# Fitting a minibinder to a CheW-like domain

A tyrosine on one of the target's strands marks this site, offering its ring alongside two isoleucines and a tryptophan-bearing loop. The target is a CheW-like domain-containing protein from Acidobacteriota, and its partner is an 83-residue minibinder. No experiment stands behind these structures or binding outcomes; all are predictions.

Target sequence: MNELTGDGILIFSLDDEHYAISVKQISSISDSLQVAWLPKSPAWLAGITYFQSEIIPVINLRAIWKKSDSSSPVKSRFIIVESDESMSALQVDKLCEISQITDWEAKSDLIGQVAQASYNQNPLFLIDVRKLVSSLSLL

Starting binder: GKTLTATATSKDPNGTILVKFPDGKYALKLDAKQEMAVLIPLDDDDNILSDAYYGEAEKISDTEYEVTAENADGDKQVVTVTL

Backbone model:
């Protein structure tokens, strides 16, 4: 846990729920990705984009975590993440802050989740990008 | 569907390749293990022009793949890619 979170975590939200990923796994942030839709794609794949001369997937976290409501807001944010030399884009509602959180408890209720902590008296779900991305091949 | 031939700029068949056909430029990604391929139409500035083509990639040889893909409108592409 310390090795994943030791350099800090980025907190982001979907609706009013908060999630964290290690800054070590983040390549960049963008609010301007063009997303091309794919026919016959799985629900977890919002589409693909062409980023830094590579085609990378845009991951629909709402579908993965069973958030049953509408499509993403008009203006979304994208977290470009890297694991095992592959990049992916995570589409999120809001970027909150970079923080140091130390009260992690091991927990794996969500796909990709490795721990949980408290953030402003609400749950904060720690997501390991490597675990998240590897789990998508099984869906 | 049209049949096109492209020469890859990368030797890795799982990498992203820019390809130029008579009708335009595309980004192509092959997944040899899953036998799948994606084509994204691009303009001259590498902006995405339209929705992608997605479909199957058949390995013909160590250096050659046949890609059969379809976009959201039902348009089909049959392309031969030589690495």
């Amino acid at each position: 846990m310390n090795e994943l979170t030791g350099d800090g975590i980025l907190i982001f939200s979907l609706d009013d729920e908060h999630y964290a990923i290690s800054v070590k796994q983040i390549s960049s942030i963008s609010d301007s990705l063009q997303v091309a839709w794919l026919p016959k794609s799985p629900a977890w794949l919002a589409g693909i984009t062409y980023f830094q001369s590579e085609i990378i997937p845009v991951i629909n976290l709402r579908a993965i975590w069973k958030k049953s409501d509408s499509s993403s807001p008009v203006k979304s944010r994208f977290i470009i993440v890297e694991s095992d030399e592959s990049m992916s884009a995570l589409q999120v509602d809001k970027l909150c802050e970079i923080s140091q959180i130390t009260d992690w408890e091991a927990k794996s209720d969500l796909i990709g989740q490795v721990a949980q902590a408290s953030y402003n008296q609400n749950p904060l779900f720690l997501i390991d990008v490597r675990k998240l991305v590897s789990s998508l091949s099984l869906l | 569907g049209k049949t096109l031939t492209a020469t890859a700029t990368s030797k890795d068949p799982n990498g992203t390749i820019l390809v130029k056909f008579p009708d335009g430029k595309y980004a192509l990604k092959l997944d040899a293990k899953q036998e799948m391929a994606v084509l994204i139409p691009l303009d001259d500035d590498d902006n995405i022009l339209s929705d992608a083509y997605y479909g199957e990639a058949e390995k013909i040889s160590d250096t050659e793949y046949e890609v059969t893909a379809e976009n959201a409108d039902g348009d089909k592409q049959v392309v031969t890619v030589t690495l």

Each candidate makes substitutions in the reference, the best binder so far, and is compared with it. Both chains have a Q34 and an I48, so target residues are always identified as the target's.

## 1. L42Y/N71Y

Binder L42 rests against target Y50, and N71 grazes target P39. Will L42Y/N71Y let the binder engage more strongly?

No, far less strongly, according to the prediction. The candidate cannot be placed reliably on the target, and neither substitution can be singled out.

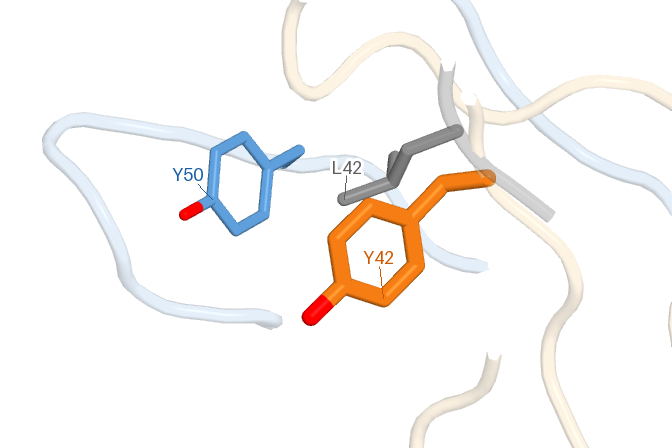
L42Y beside target Y50, with the old side chain gray, the new one orange and the target blue. Throughout, dashed lines are the polar contacts of just the one model drawn; a bond that most other predictions lack is treated as absent in the text.

## 2. V38P/D46E

Strand residue V38 meets target L38 and I48, while loop residue D46 touches target Y50. Which direction does binding move with V38P/D46E?

Downward, in the prediction, with no dependable binding arrangement. Proline lacks a backbone amide hydrogen and may disturb the strand, though D46E could contribute.

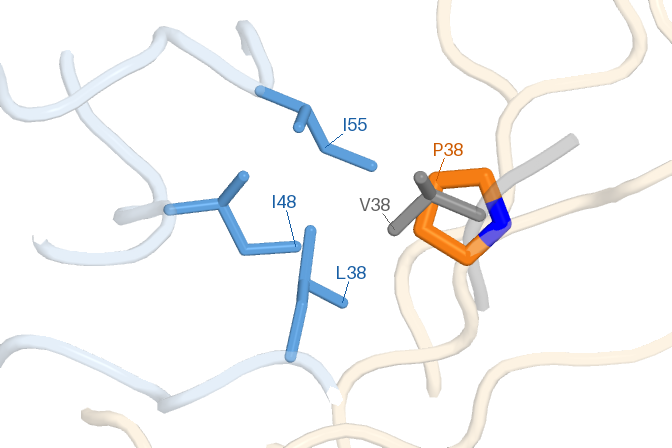
V38P with target L38, I48 and I55.

## 3. L42F

L42 reaches target Y50 from the binder's fourth strand. Does binding go down after L42F alone?

Yes, predicted binding falls sharply, and the binder's placement becomes uncertain. Phenylalanine is also hydrophobic, so leucine's shape may simply fit better in this particular reference.

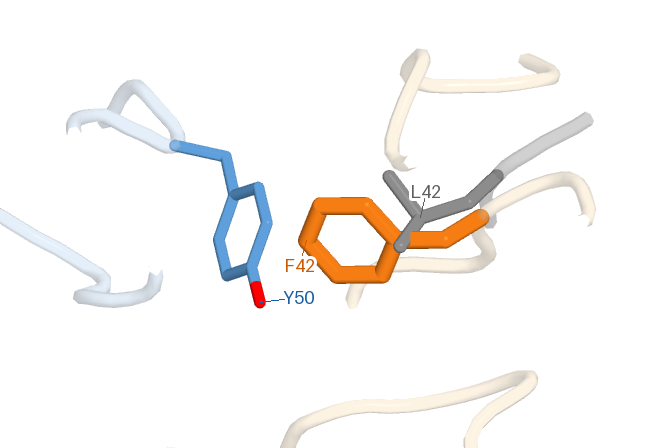
L42F beside target Y50.

## 4. T16W/L28Y

T16 lies against target E54 and I55, hydrogen-bonding to the latter's backbone, and L28 brushes target I55. Does T16W/L28Y make a weaker binder?

Yes, a weaker one is predicted, without a trustworthy model of the complex. Losing threonine's small, hydrogen-bonding side chain is a plausible cause, but L28Y may share the blame.

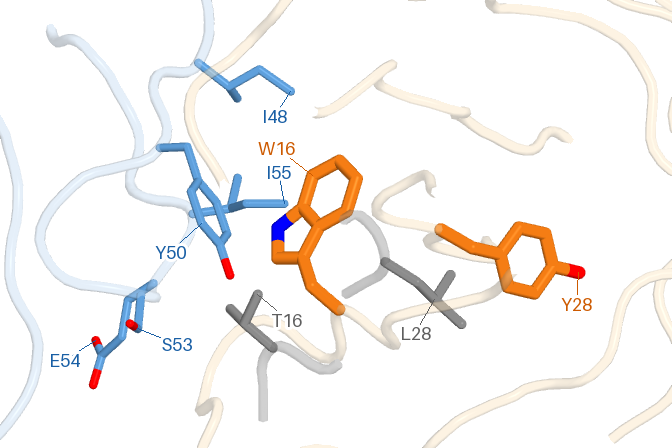
T16W/L28Y with target I48, Y50, S53, E54 and I55.

## 5. A27I/Y53F

A27, on the third strand, sits against target Y50 and I55, while Y53 has no lasting target contact. Will A27I/Y53F strengthen engagement?

No, computed binding weakens. The new contacts are uncertain, but isoleucine may crowd a space that suits alanine's methyl group. An effect of Y53F cannot be excluded.

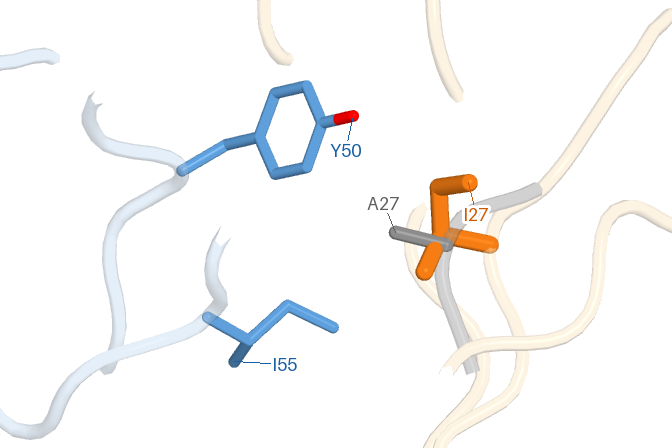
A27I beside target Y50 and I55.

## 6. A27V/K29Y/S50R

A27 touches target Y50 and I55, K29 leans on that same isoleucine, and loop residue S50 skims target A36. Which way does binding move with A27V/K29Y/S50R?

Steeply downward, by prediction, with no reliable placement. This second loss with a branched residue at 27 hints at limited room, although neither candidate isolates that position.

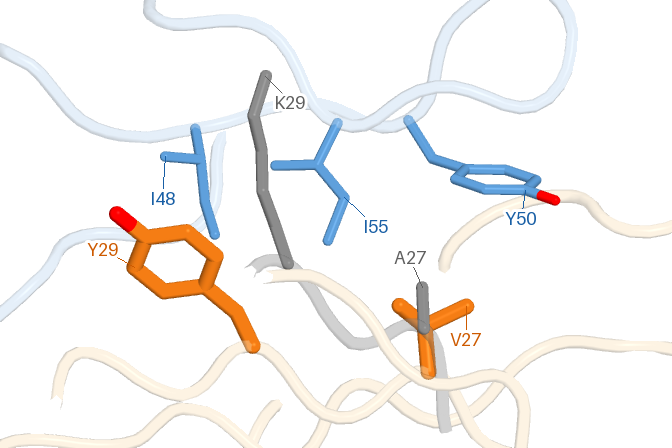
A27V/K29Y with target I48, Y50 and I55.

## 7. G15P

Loop residue G15 makes no persistent contact with the target. Does binding drop after G15P?

No, predicted binding rises instead, and this candidate becomes the reference. P15 also lacks a lasting contact, so contacts do not explain the gain. Proline restricts backbone motion and may steady the loop leading into T16.

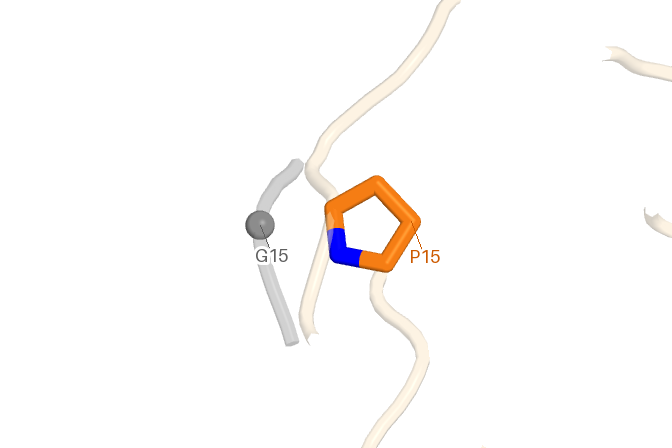
G15P, with no target residue near enough to show.

## 8. A27L/I48Y

A27 meets target Y50 and I55. Binder I48, in a loop, touches target Q34, A36, T49 and Y50, with a backbone hydrogen bond to that glutamine. Is the binder weaker with A27L/I48Y?

Yes, it is predicted to be much weaker, and no credible arrangement emerges. Enlarging two side chains around target Y50 may overfill the space.

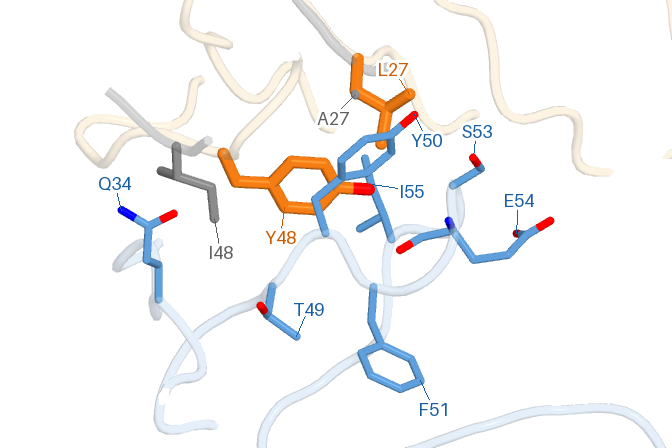
A27L/I48Y overlaid on the reference pose, near target Q34, T49, Y50 and I55.

## 9. L28R/E70D

Strand residues L28 and E70 only graze target I55 and P39, respectively. Will L28R/E70D give a firmer hold?

No, the expected hold is far weaker, and the placement is unresolved. Such light contacts explain little; a charge at 28 might disturb the binder's own fold.

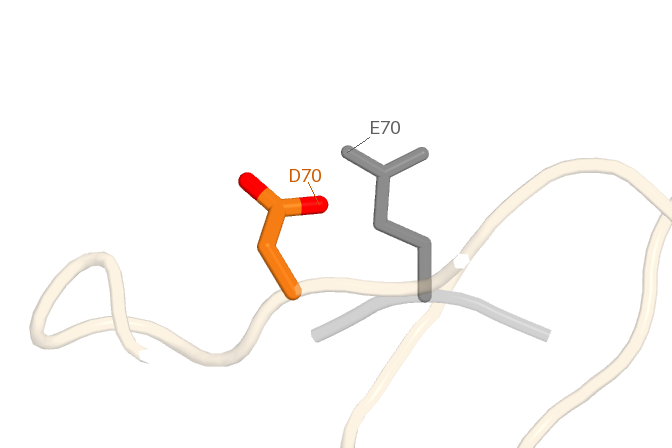
E70D, with no target residue within drawing range.

## 10. L28N/Q34R/A52K

L28 brushes target I55, and binder Q34 skims target L138 and L139. A52 touches target I48 and shares a backbone hydrogen bond with target W37. Where does binding go with L28N/Q34R/A52K?

Far downward, in the calculation, leaving no dependable contacts to inspect. Lysine may obstruct the close backbone approach at 52, though losing L28 is another suspect.

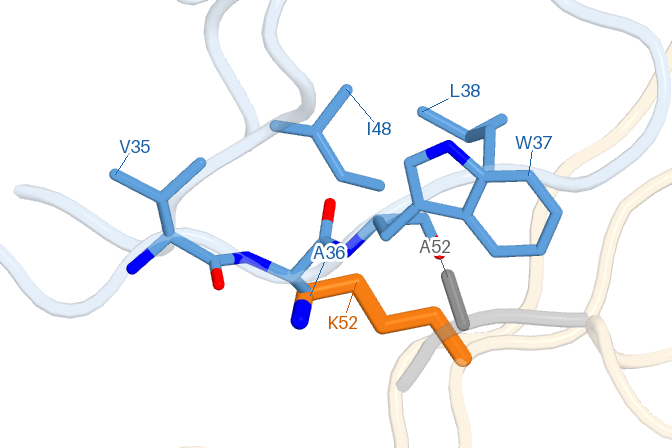
A52K overlaid on the reference pose, near target A36, W37, L38 and I48.

## 11. T7I/Q34E/V38I

T7 has no stable target contact, binder Q34 grazes target L138 and L139, and V38 now meets target L38, I48 and I55. Does binding fall after T7I/Q34E/V38I?

Yes, predicted binding falls. I38 keeps target L38 and I48 but loses target I55, while I7 and E34 make no lasting contact. Isoleucine may fit this patch less well, or glutamate may suit the nearby leucines poorly.

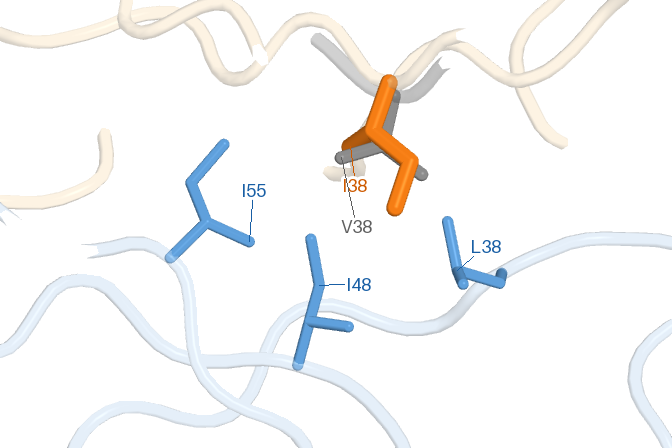
V38I with target L38, I48 and I55.

## 12. Q34M/I48E

Binder Q34 lightly touches the target's terminal leucines, while binder I48 nestles among target Q34, A36, T49 and Y50. Does Q34M/I48E weaken the binder?

Yes, greatly, by prediction, and its position is no longer certain. Burying a charge in place of isoleucine is probably costly, although Q34M is not tested separately.

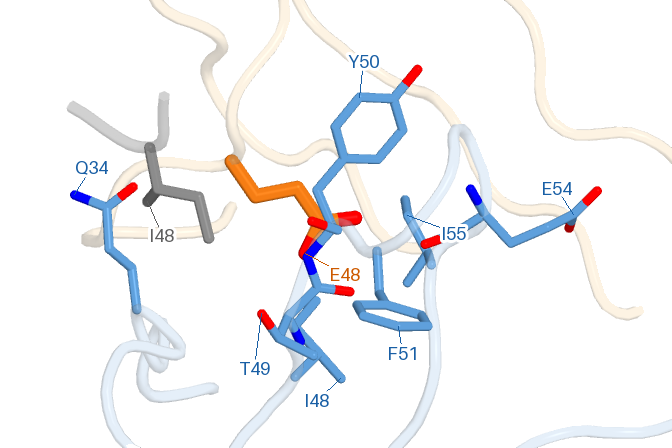
I48E overlaid on the reference pose, near target Q34, I48, T49 and Y50.

## 13. D31L/N47S/N71W

D31, N47 and N71 make glancing contact with target L139, Q34 and P39, respectively. Will D31L/N47S/N71W let the binder engage more strongly?

Yes, predicted binding strengthens, and all three substitutions enter the reference. L31 settles against target L139, S47 still grazes target Q34, and W71 has no lasting contact. Binder Y54 gains a hydrogen bond to the backbone of target P39. Pairing leucine with leucine plausibly helps, but the credit cannot be divided.

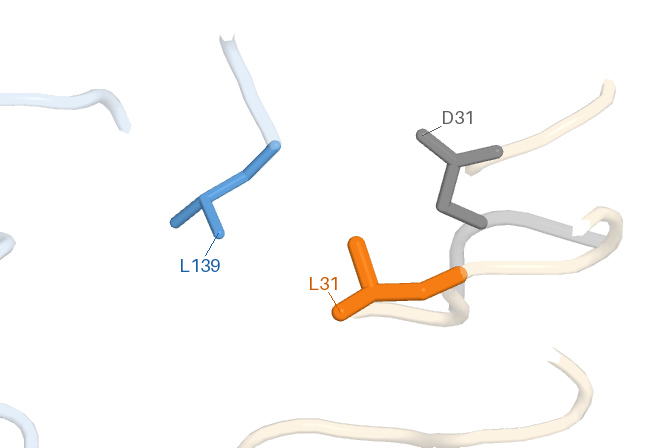
D31L beside target L139.

## 14. T16I/L42N/S47T

T16 now touches target Y50, E54 and I55, hydrogen-bonding to the last two. L42 meets target Y50, and S47 brushes target Q34. Which direction does T16I/L42N/S47T take binding?

Sharply downward, as computed, with no reliable arrangement. Isoleucine lacks threonine's hydroxyl and asparagine lacks leucine's oily surface, so either loss could matter.

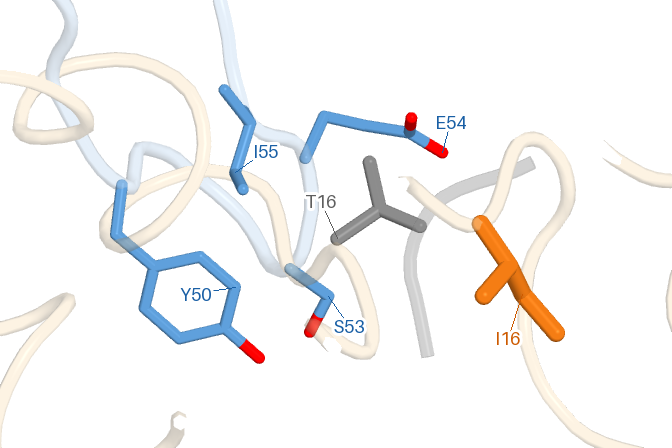
T16I overlaid on the reference pose, near target Y50, S53, E54 and I55.

## 15. L18K/L28F/L42Y

L18 and L28 skim target Y50 and I55, respectively, while L42 rests on that tyrosine. Does binding decline after L18K/L28F/L42Y?

Yes, predicted binding declines steeply. The binder adopts a different pose, in which none of the new side chains keeps a target contact. Replacing three strand leucines together may reshape the binding face.

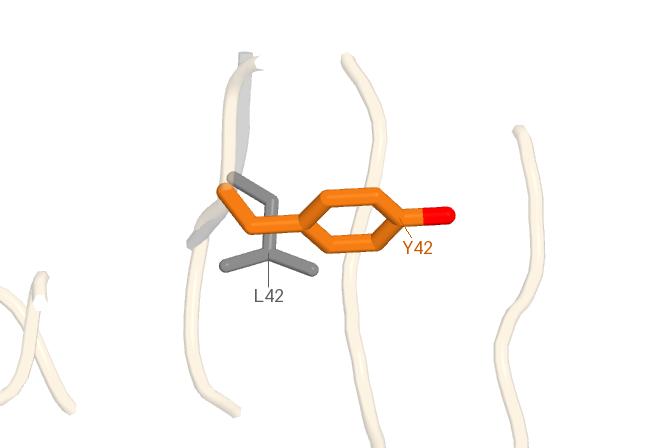
L42Y with the reference binder overlaid on the new pose, and no target residue near enough to show.

## 16. L31F/I40L

L31 lies against target L139, and I40, on the fourth strand, touches target I48, T49 and I55. Does L31F/I40L make a weaker binder?

Not weaker; the prediction is stronger, in fact, and both substitutions carry forward. F31 reaches target L138 as well as L139, while L40 keeps target I48 and I55. K11 gains contact with target E85 and K29 hydrogen-bonds to the backbone of target I55, though T16 leaves target Y50. Broader hydrophobic coverage at 31 or a better fit at 40 could explain the gain.

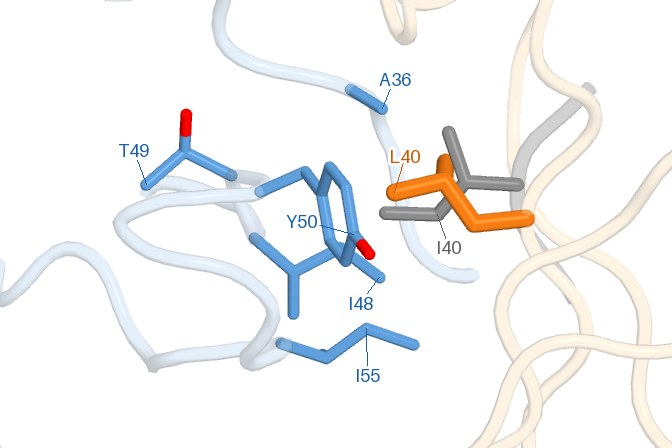
I40L with target A36, I48, T49, Y50 and I55.

## 17. S47N/W71D

S47 grazes target Q34, and W71 has no persistent target contact. Will S47N/W71D tighten engagement?

Yes, modelled binding improves, making this the reference. The restored N47 still only brushes target Q34, and D71 finds no lasting partner, so contacts leave the gain unexplained. Aspartate may suit a position outside the interface better than a large hydrophobic ring.

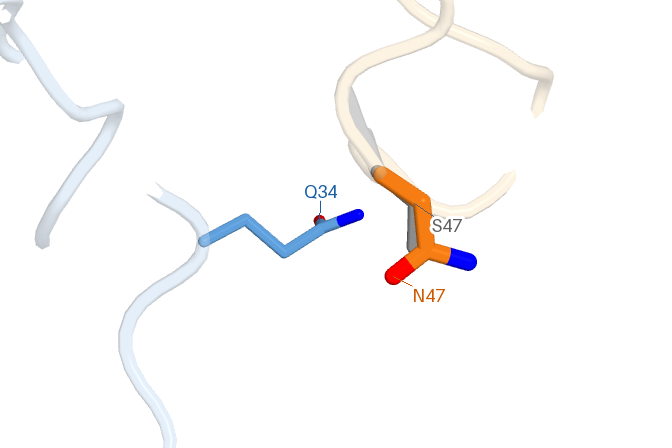
S47N beside target Q34.

## 18. Q34N/L42G

Binder Q34 now rests against target L139, and L42 against target Y50. Which way does binding move with Q34N/L42G?

Far downward, in the prediction. The pose shifts, N34 meets target W44, and G42 loses contact. New interactions, including a salt bridge from K29 to target E54, appear as binder S10, K11 and D12 lose links to target E54, E85 and S86. Removing the side chain at 42 probably costs an anchor, though Q34N may contribute.

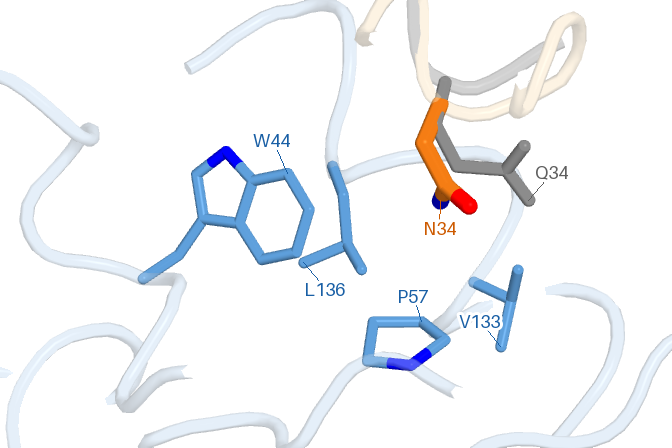
Q34N with the reference binder overlaid on the new pose, near target W44, P57, V133 and L136.

## 19. L42Y

L42 still lies against target Y50. Does binding go down after L42Y alone?

No, predicted binding stays about level, and the reference keeps leucine. Y42 retains target Y50, L18 joins it there, and N47 hydrogen-bonds to target Q34. Meanwhile, T16 loses its hydrogen bond to target E54 and its packing against target I55, and D51 loses its hydrogen bond to target W37. These changes may cancel. Given the losses in candidates 1, 3 and 15, tolerance for a ring here may depend on the surrounding sequence.

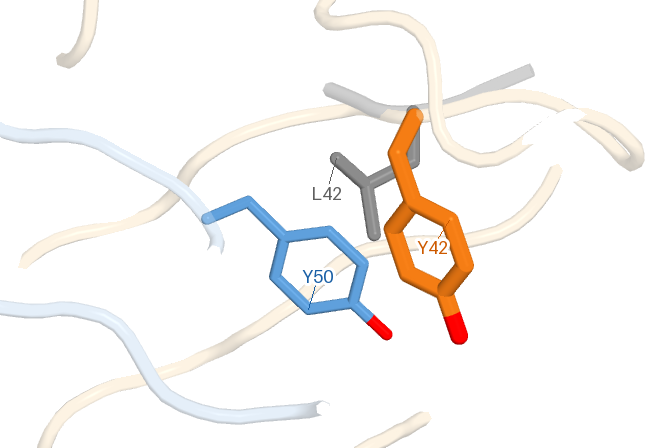
L42Y beside target Y50.

## What this target wants

Candidate 17 is the best design overall, with far better predicted binding than the start. Its net substitutions are G15P/D31F/I40L/N71D.

Final binder: GKTLTATATSKDPNPTILVKFPDGKYALKLFAKQEMAVLLPLDDDDNILSDAYYGEAEKISDTEYEVTAEDADGDKQVVTVTL

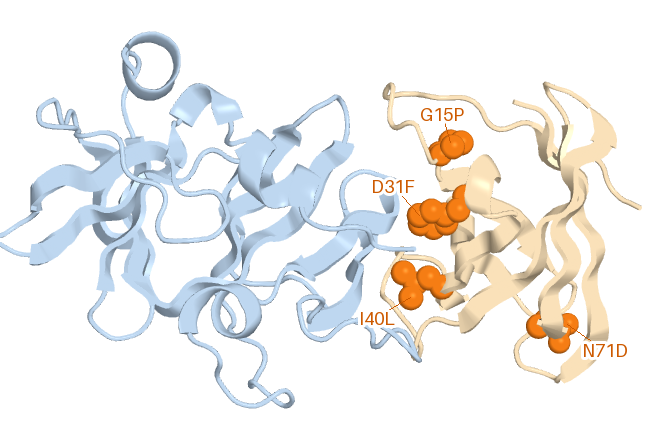
The final complex, with the target pale blue, the binder pale orange and side chains that differ from the start as orange spheres.

The predictions favor a compact hydrophobic face over target L38, I48, Y50 and I55: alanine at binder position 27, valine at 38, and leucines at 40 and 42, with tyrosine tolerated at 42 in the final design. Binder I48 supplies an aliphatic contact to target Q34, A36 and T49. A large hydrophobic residue at 31 appears to suit target L138 and L139, although it is never tested alone.

Hydrogen bonds frame this face in the model. Small hydroxyl-bearing S10 and T16 engage target E54, T16 and K29 reach the backbone of target I55, and D12 links to target E85 and S86. D51, A52 and Y54 hold the target backbone at W37 and P39. Proline at 15, the only individually isolated gain, may support the interface by stiffening a loop.

The predictions disfavor candidates that enlarge A27 or A52, remove the hydroxyl at 16, replace L28 or V38, put a charge or ring at binder position 48, or strip the hydrophobic side chain from 42. These warnings come from combined substitutions, so each remains an inference.